Interviewer: The target is an HTH domain-containing protein from Fulvivirga: MTNDEKRNLYLRLDRMIRMKYKGGASALANRLGVSRSTFFRCIEEMKSMGAPIYYNELSQRYCYEEEGSFAFGFIRDITLERRD

The starting nanobody, numbered sequentially, is: QVQLVESGGGLVQAGGSLRLSCAASGITLSDYNVGWYRQAPGKERELVAGINSKVDLTYYADSVKGRFTISRDNAKNTVYLQMNSLKPEDTAVYYCAAISPGKNYELYWGQGTQVTVSS

In silico complex, binder last:
């Protein structure tokens, strides 16, 4: 898998988490067009880069523990006023 | 004390190029994910490009793909944004941000550098 393909996979999975897509590993892997093993590897790679991903049994979806998004690593939502 | 200082902004005609620099002191920038953000008047700050601290992973917003390139020079503790084929809609204040990759979430912002692209 090329670095571009990996980046696209991370961004797509990030969007699914933020959009609150329902489903476990098989459902999301199918939506992503990848094997279950590739899906789990993607999850673990994103976690190693700081994404606080977990599976919520009650809502039956993958979630972030903290508000944020994944681009070049996990980025928490932050608003910063300018100060000079 | 941690400080990020952007430089390299200015006035340039459409189609031109600029190279922005984000020089850090007080931290080793290679330990941080680094992002370039921009904010045009009346708009929210948006992520333009980013580079991961540990793996070969870069990010570019769709509006700048193929035109902008982020790079890192660890010896100079500096991250660059090469901006080619500039358009008037690229006009904004550009900020760099250093973001720790782990549980100890640290976020540092630079003061910004103005980029103005005239038609």
């Amino acid at each position: 898998m090329t670095n571009d393909e990996k980046r696209n996979l991370y961004l797509r999975l990030d969007r699914m988490i933020r959009m609150k897509y329902k489903g476990g590993a098989s459902a999301l892997a199918n939506r992503l067009g990848v094997s279950r093993s590739t899906f789990f590897r993607c999850i673990e790679e994103m976690k190693s880069m700081g994404a606080p991903i977990y599976y919520n049994e009650l809502s039956q979806r993958y979630c972030y523990e903290e508000e944020g998004s994944f681009a070049f690593g996990f980025i928490r939502d932050i608003t910063l006023e300018r100060r000079d | 004390q941690v400080q990020l200082v952007e430089s390299g902004g200015g006035l340039v005609q459409a189609g031109g190029s600029l190279r922005l620099s984000c020089a850090a002191s007080g931290i080793t920038l290679s330990d941080y994910n680094v992002g370039w953000y921009r904010q045009a008047p009346g708009k929210e700050r948006e992520l333009v490009a980013g580079i991961n601290s540990k793996v070969d992973l870069t990010y570019y917003a769709d509006s700048v793909k193929g035109r902008f390139t982020i790079s890192r020079d660890n010896a100079k503790n500096t991250v660059y944004l090469q901006m080619n084929s500039l358009k008037p809609e690229d006009t904004a204040v550009y900020y760099c941000a250093a973001i720790s990759p782990g549980k100890n979430y640290e976020l540092y912002w630079g003061q910004g550098t103005q980029v103005t692209v005239s038609s």

Designer: All structures and binding outcomes here are computed predictions, with no laboratory measurement behind them.

Interviewer: What does G50→A do in the nanobody's CDR2, where the glycine just grazes target F72?

Designer: It is predicted to diminish binding sharply. No reliable binding arrangement emerges, so perhaps even a methyl group is too much beside that ring.

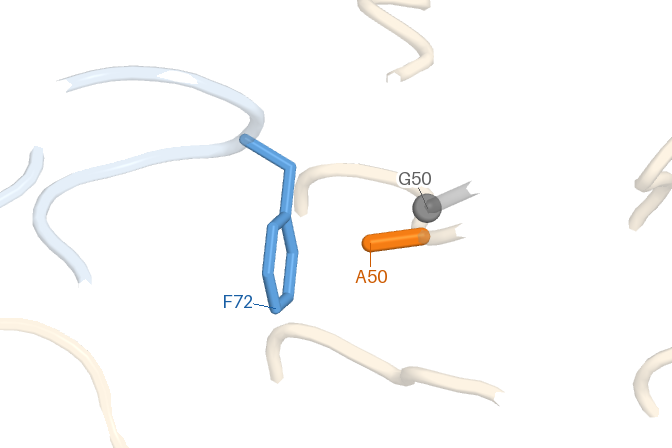
G50→A near target F72, with the old side chain gray, the new one orange and target residues blue. Dashes in these pictures mark polar contacts in a single prediction; only those that persist from model to model count as bonds in the text.

Interviewer: And I51→L/L57→M, both in CDR2? I51 brushes target F72, while L57 lies against target R7, Y10, M49, F70 and F72.

Designer: This mutant is expected to be a much weaker binder, and its placement is uncertain. Disturbing the well-connected L57 could be responsible, but the swaps can't be separated.

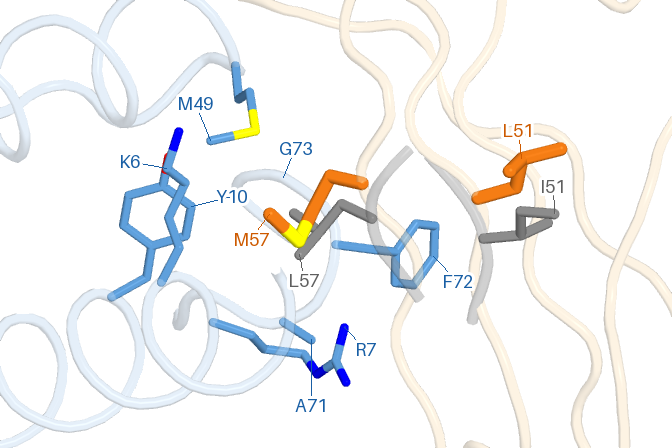
I51→L/L57→M near target R7, Y10, M49 and F72.

Interviewer: What about I51→L/Y105→R? Besides I51's light touch on target F72, this changes a CDR3 tyrosine resting against target R76.

Designer: It is far inferior by the score, with no dependable model of the complex. The new arginine might repel target R76, though I51→L features in both double mutants and could be the cause.

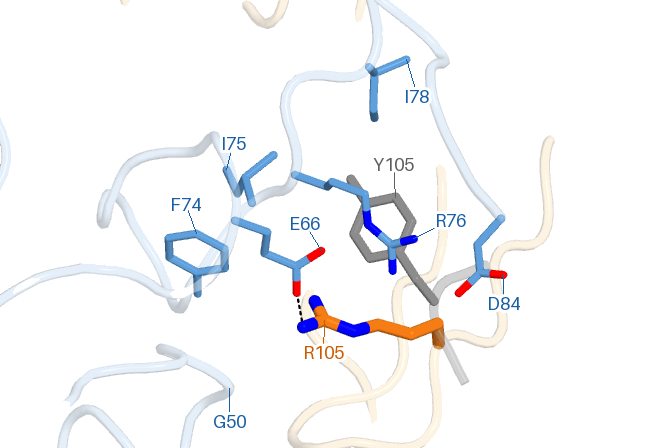
Y105→R near target I75, R76 and I78.

Interviewer: In CDR2, Y59 covers target L11, A71 and F72. How does Y59→K fare?

Designer: It is predicted to destabilize the complex greatly, leaving the docking unresolved. A positive charge probably sits badly on this nonpolar patch, close to target R7.

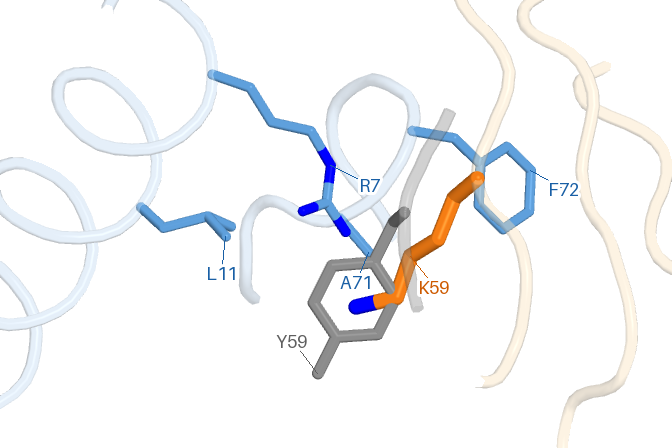
Y59→K near target R7, L11, A71 and F72.

Interviewer: Suppose L57→Q replaces the leucine nestled among target R7, Y10, M49, F70 and F72.

Designer: Predicted binding diminishes steeply, and no clear binding mode remains. Glutamine's amide likely pays to shed water in a site lined largely by aromatic rings and methionine.

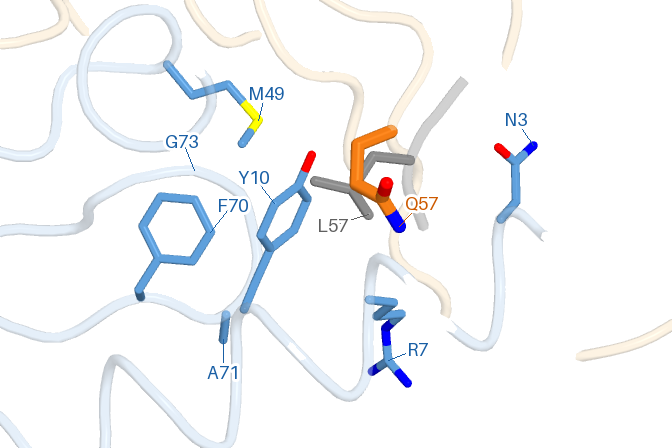
L57→Q near target R7, Y10, M49 and F70.

Interviewer: Take N33→I/V55→M. N33, in CDR1, leans on target F72, and V55, in CDR2, skims target M49.

Designer: That is expected to be a weaker binder, with an uncertain orientation. Both swaps add bulk, so crowding at either site is possible.

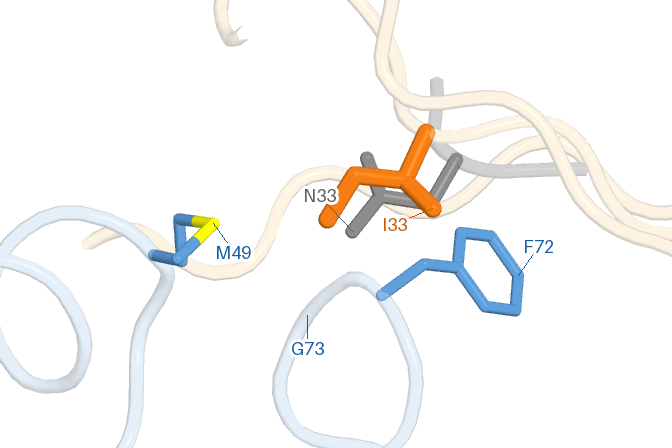
N33→I near target M49, F72 and G73.

Interviewer: What if L57→F puts a ring where leucine meets target R7, Y10, M49, F70 and F72?

Designer: The score is about level, so we keep leucine. Phenylalanine retains those contacts except target F70. Binder N52 and V55 gain contact with target M49, and binder G102's backbone hydrogen-bonds to target R76, but binder D56 loses its bond to target N3. The gains and losses seem to cancel.

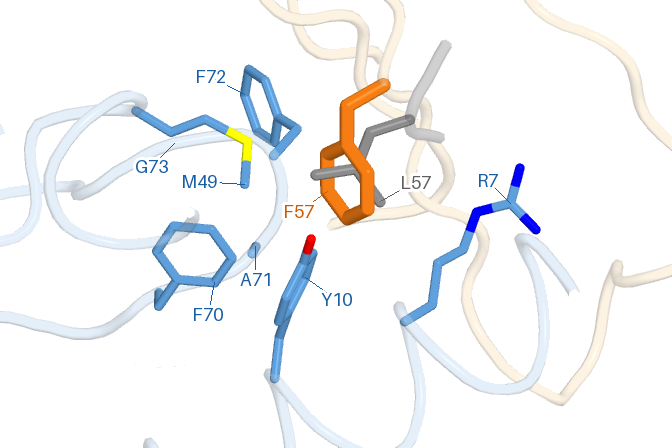
L57→F near target R7, Y10, M49 and F72.

Interviewer: How about V55→L alone, at that marginal contact with target M49?

Designer: It is predicted to destabilize the complex severely, and no trustworthy structure results. As with methionine here, a longer side chain may not fit. A light contact needn't mean spare room.

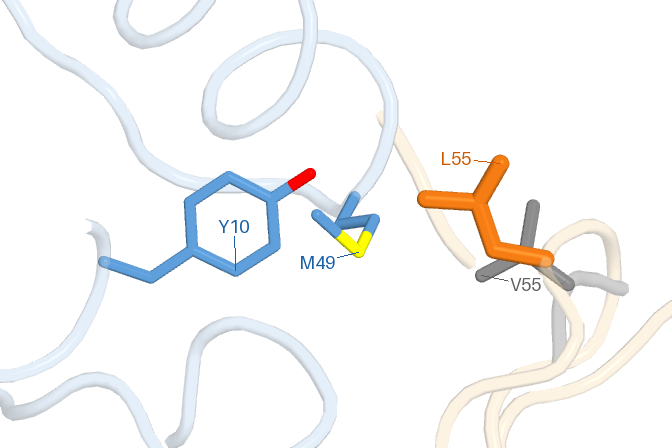
V55→L near target Y10 and M49.

Interviewer: Y59→F removes the hydroxyl from the residue over target L11, A71 and F72. Does that matter?

Designer: Predicted binding is essentially unchanged, and tyrosine stays. The ring still meets target A71 and F72 but loses L11, suggesting that neither that contact nor the hydroxyl contributes much.

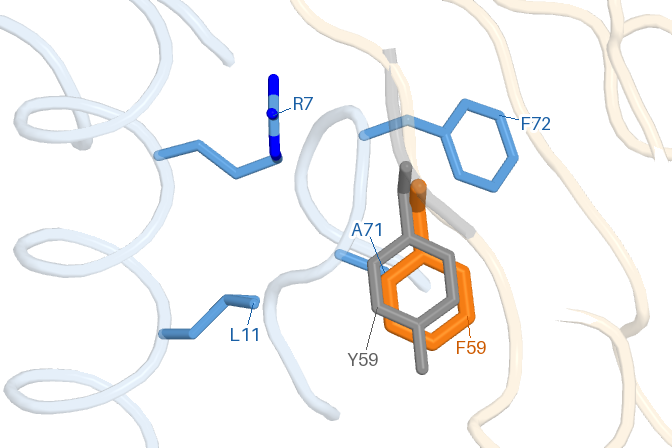
Y59→F near target L11, A71 and F72.

Interviewer: And L57→V, shortening the side chain that spans target R7, Y10, M49, F70 and F72?

Designer: We expect a far weaker binder, with no convincing placement. Valine probably can't reach across the site as leucine and phenylalanine do, so being hydrophobic isn't enough.

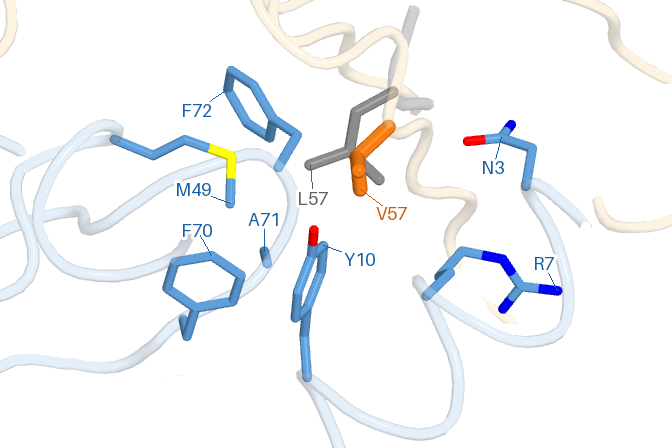
L57→V near target R7, Y10, M49 and F70.

Interviewer: L107, in CDR3, has no consistent contact with the target. What comes of L107→Y?

Designer: It is predicted to boost binding, and this becomes the working design. Tyrosine settles against target T79, and binder framework W109 gains a hydrogen bond to that residue's backbone. The longer side chain apparently extends the interface while leaving its center intact.

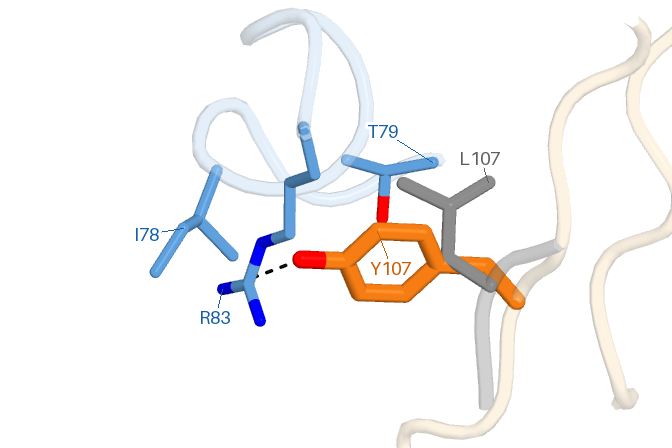
L107→Y near target I78, T79 and R83.

Interviewer: On that working design, what about N33→K/Y59→D? Both original residues touch target F72, and Y59 also reaches target L11 and A71.

Designer: The mutant is greatly inferior by the score, and its binding geometry is unresolved. Two charges around a phenyl ring could be costly to bury, though either might suffice.

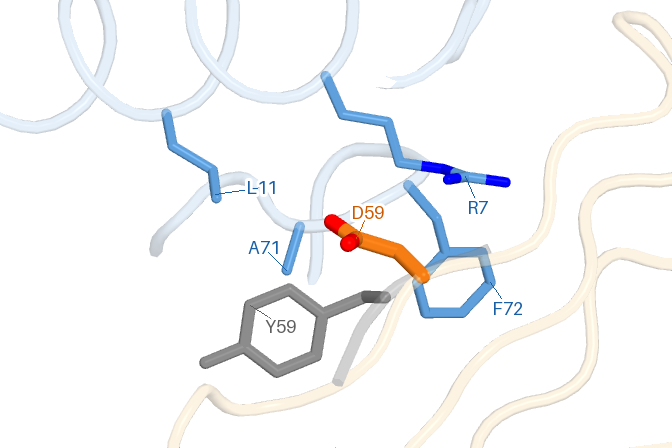
Y59→D near target R7, L11, A71 and F72.

Interviewer: Then N33→Y alone, again where asparagine rests on target F72?

Designer: It is predicted to diminish binding substantially. Tyrosine contacts target F72 and G73 and hydrogen-bonds to the target's M49 backbone, while binder N52 gains packing against target F72. Yet binder D56 loses its bond to target N3, and binder L57 leaves target F70. The bulky ring may push CDR2 out of position.

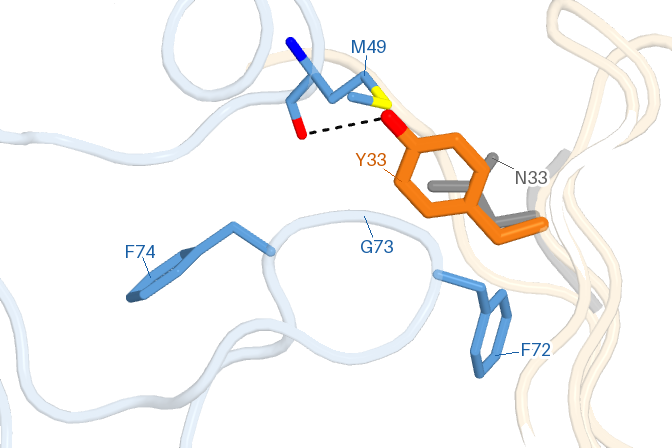
N33→Y near target M49, F72 and G73.

Interviewer: In the working design, CDR3's I99 sits against target T79. What does I99→F do?

Designer: It is expected to bind about equally well, so isoleucine stays. Phenylalanine keeps target T79 and adds F72 and I75. The contacts don't explain why this brings no gain.

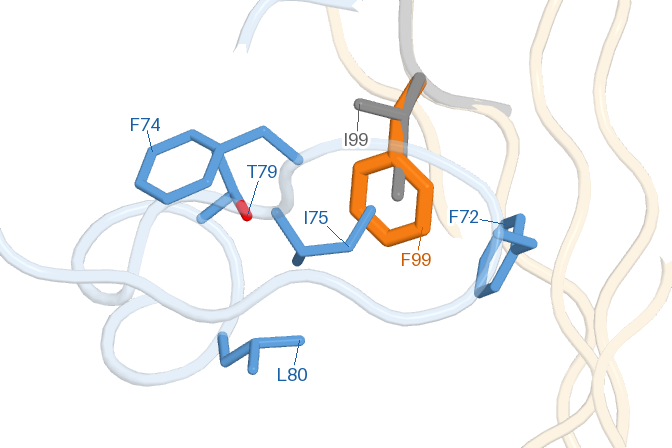
I99→F near target F72, I75 and T79.

Interviewer: What about Y59→V, trading the ring on target L11, A71 and F72 for a small branched group?

Designer: That is predicted to destabilize the complex. Valine keeps target A71 and F72 and exchanges L11 for R7. It may cover less surface than a ring, without offering a side-chain hydrogen bond in return.

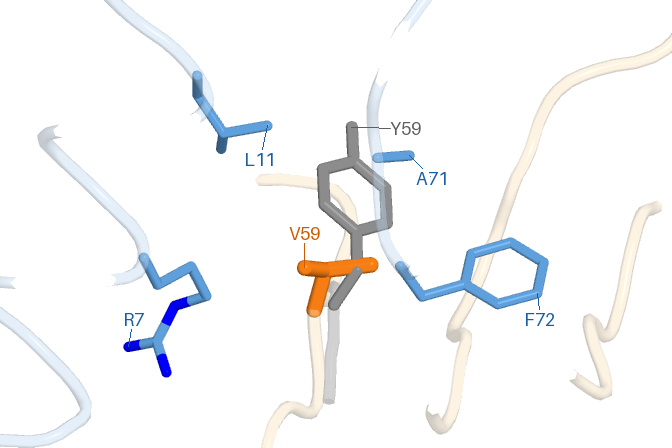
Y59→V near target R7, L11, A71 and F72.

Interviewer: Consider G50→S/G102→A. Binder G50 grazes target F72, and G102, in CDR3, grazes the target's own G50.

Designer: By the score it is markedly inferior, and no credible complex forms in the model. Serine may crowd the site as alanine seems to, although the second swap could also contribute.

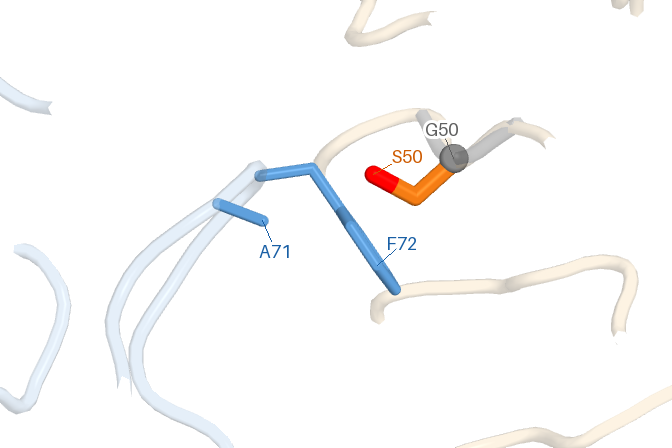
G50→S near target A71 and F72, with the mutant laid onto the earlier design's pose.

Interviewer: P101, also in CDR3, makes no lasting target contact. How does P101→N turn out?

Designer: It is expected to be a much stronger binder, and joins L107→Y in the working design. Asparagine only brushes target M49 and G50. However, binder Y105 gains hydrogen bonds to target T79 and the R76 backbone, and binder Y107 reaches target I78. Removing proline's constraint plausibly lets the loop settle more closely.

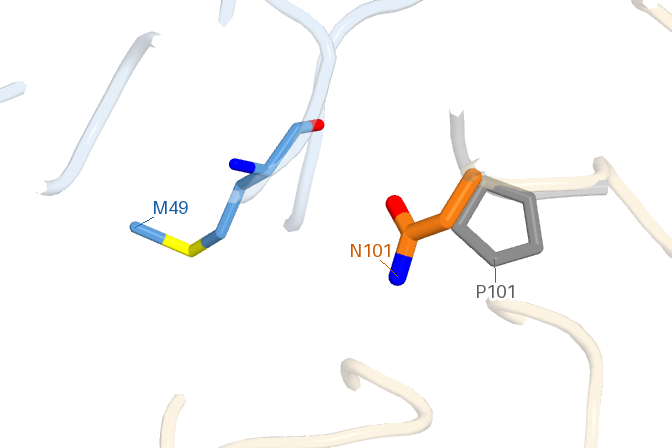
P101→N near target M49.

Interviewer: And N33→G/Y59→N on top of those? N33 contacts target F72, and Y59 contacts target L11, A71 and F72.

Designer: The pair is predicted to stabilize the complex and is carried forward. Glycine scarcely meets target F72, while the new asparagine lies against target R7 and hydrogen-bonds to the A71 backbone. Binder N52 gains target M49, and binder I99 shifts from target T79 to F72. Extra room and a neutral hydrogen-bonding group may both help, but neither swap is tested alone.

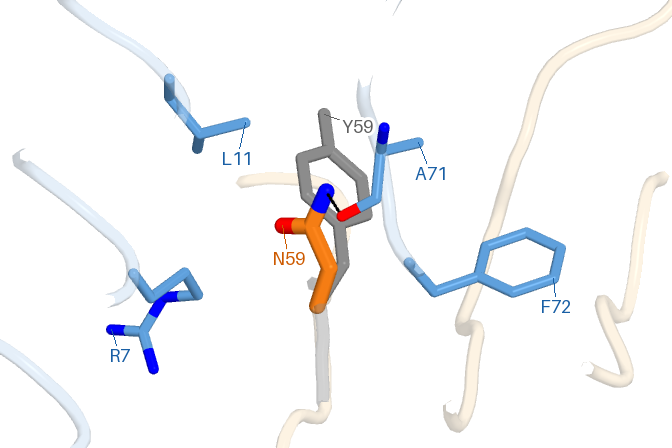
Y59→N near target R7, L11, A71 and F72.

Interviewer: Which design comes out best overall?

Designer: The one carrying N33→G/Y59→N/P101→N/L107→Y, which is expected to be a far stronger binder than the start and has a confidently modelled interface: QVQLVESGGGLVQAGGSLRLSCAASGITLSDYGVGWYRQAPGKERELVAGINSKVDLTNYADSVKGRFTISRDNAKNTVYLQMNSLKPEDTAVYYCAAISNGKNYEYYWGQGTQVTVSS

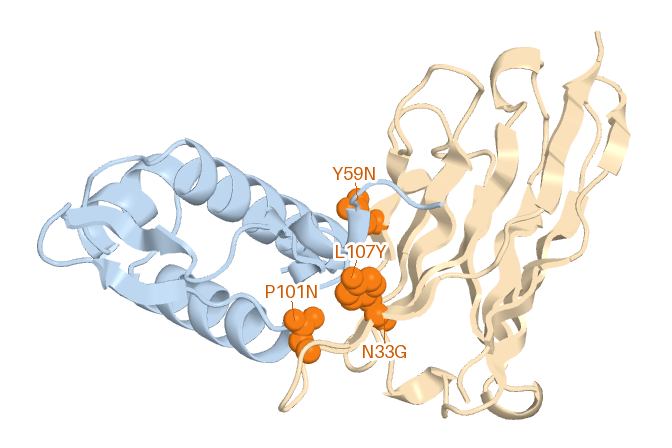
The whole final complex, with the target pale blue, the binder pale orange and side chains that differ from the start as orange spheres.

Interviewer: So what does this target want from a binder?

Designer: The predictions favor a close, uncharged enclosure for target F72, supplied by binder Y37, L47, L57 and I99, with binder N52 bonding to its backbone. Binder position 57 suits leucine or phenylalanine, while 59 suits an aromatic ring or, alongside glycine at 33, asparagine. Target M49 meets binder N52, V55 and N101.

Along target R76 to L80, they favor aromatic side chains that pack and form hydrogen bonds, supplied by binder Y105, Y107 and W109, with asparagine rather than proline at binder position 101. They argue against adding bulk at binder positions 33, 50 and 55, shortening 57 or making it polar, and placing a charge at 59.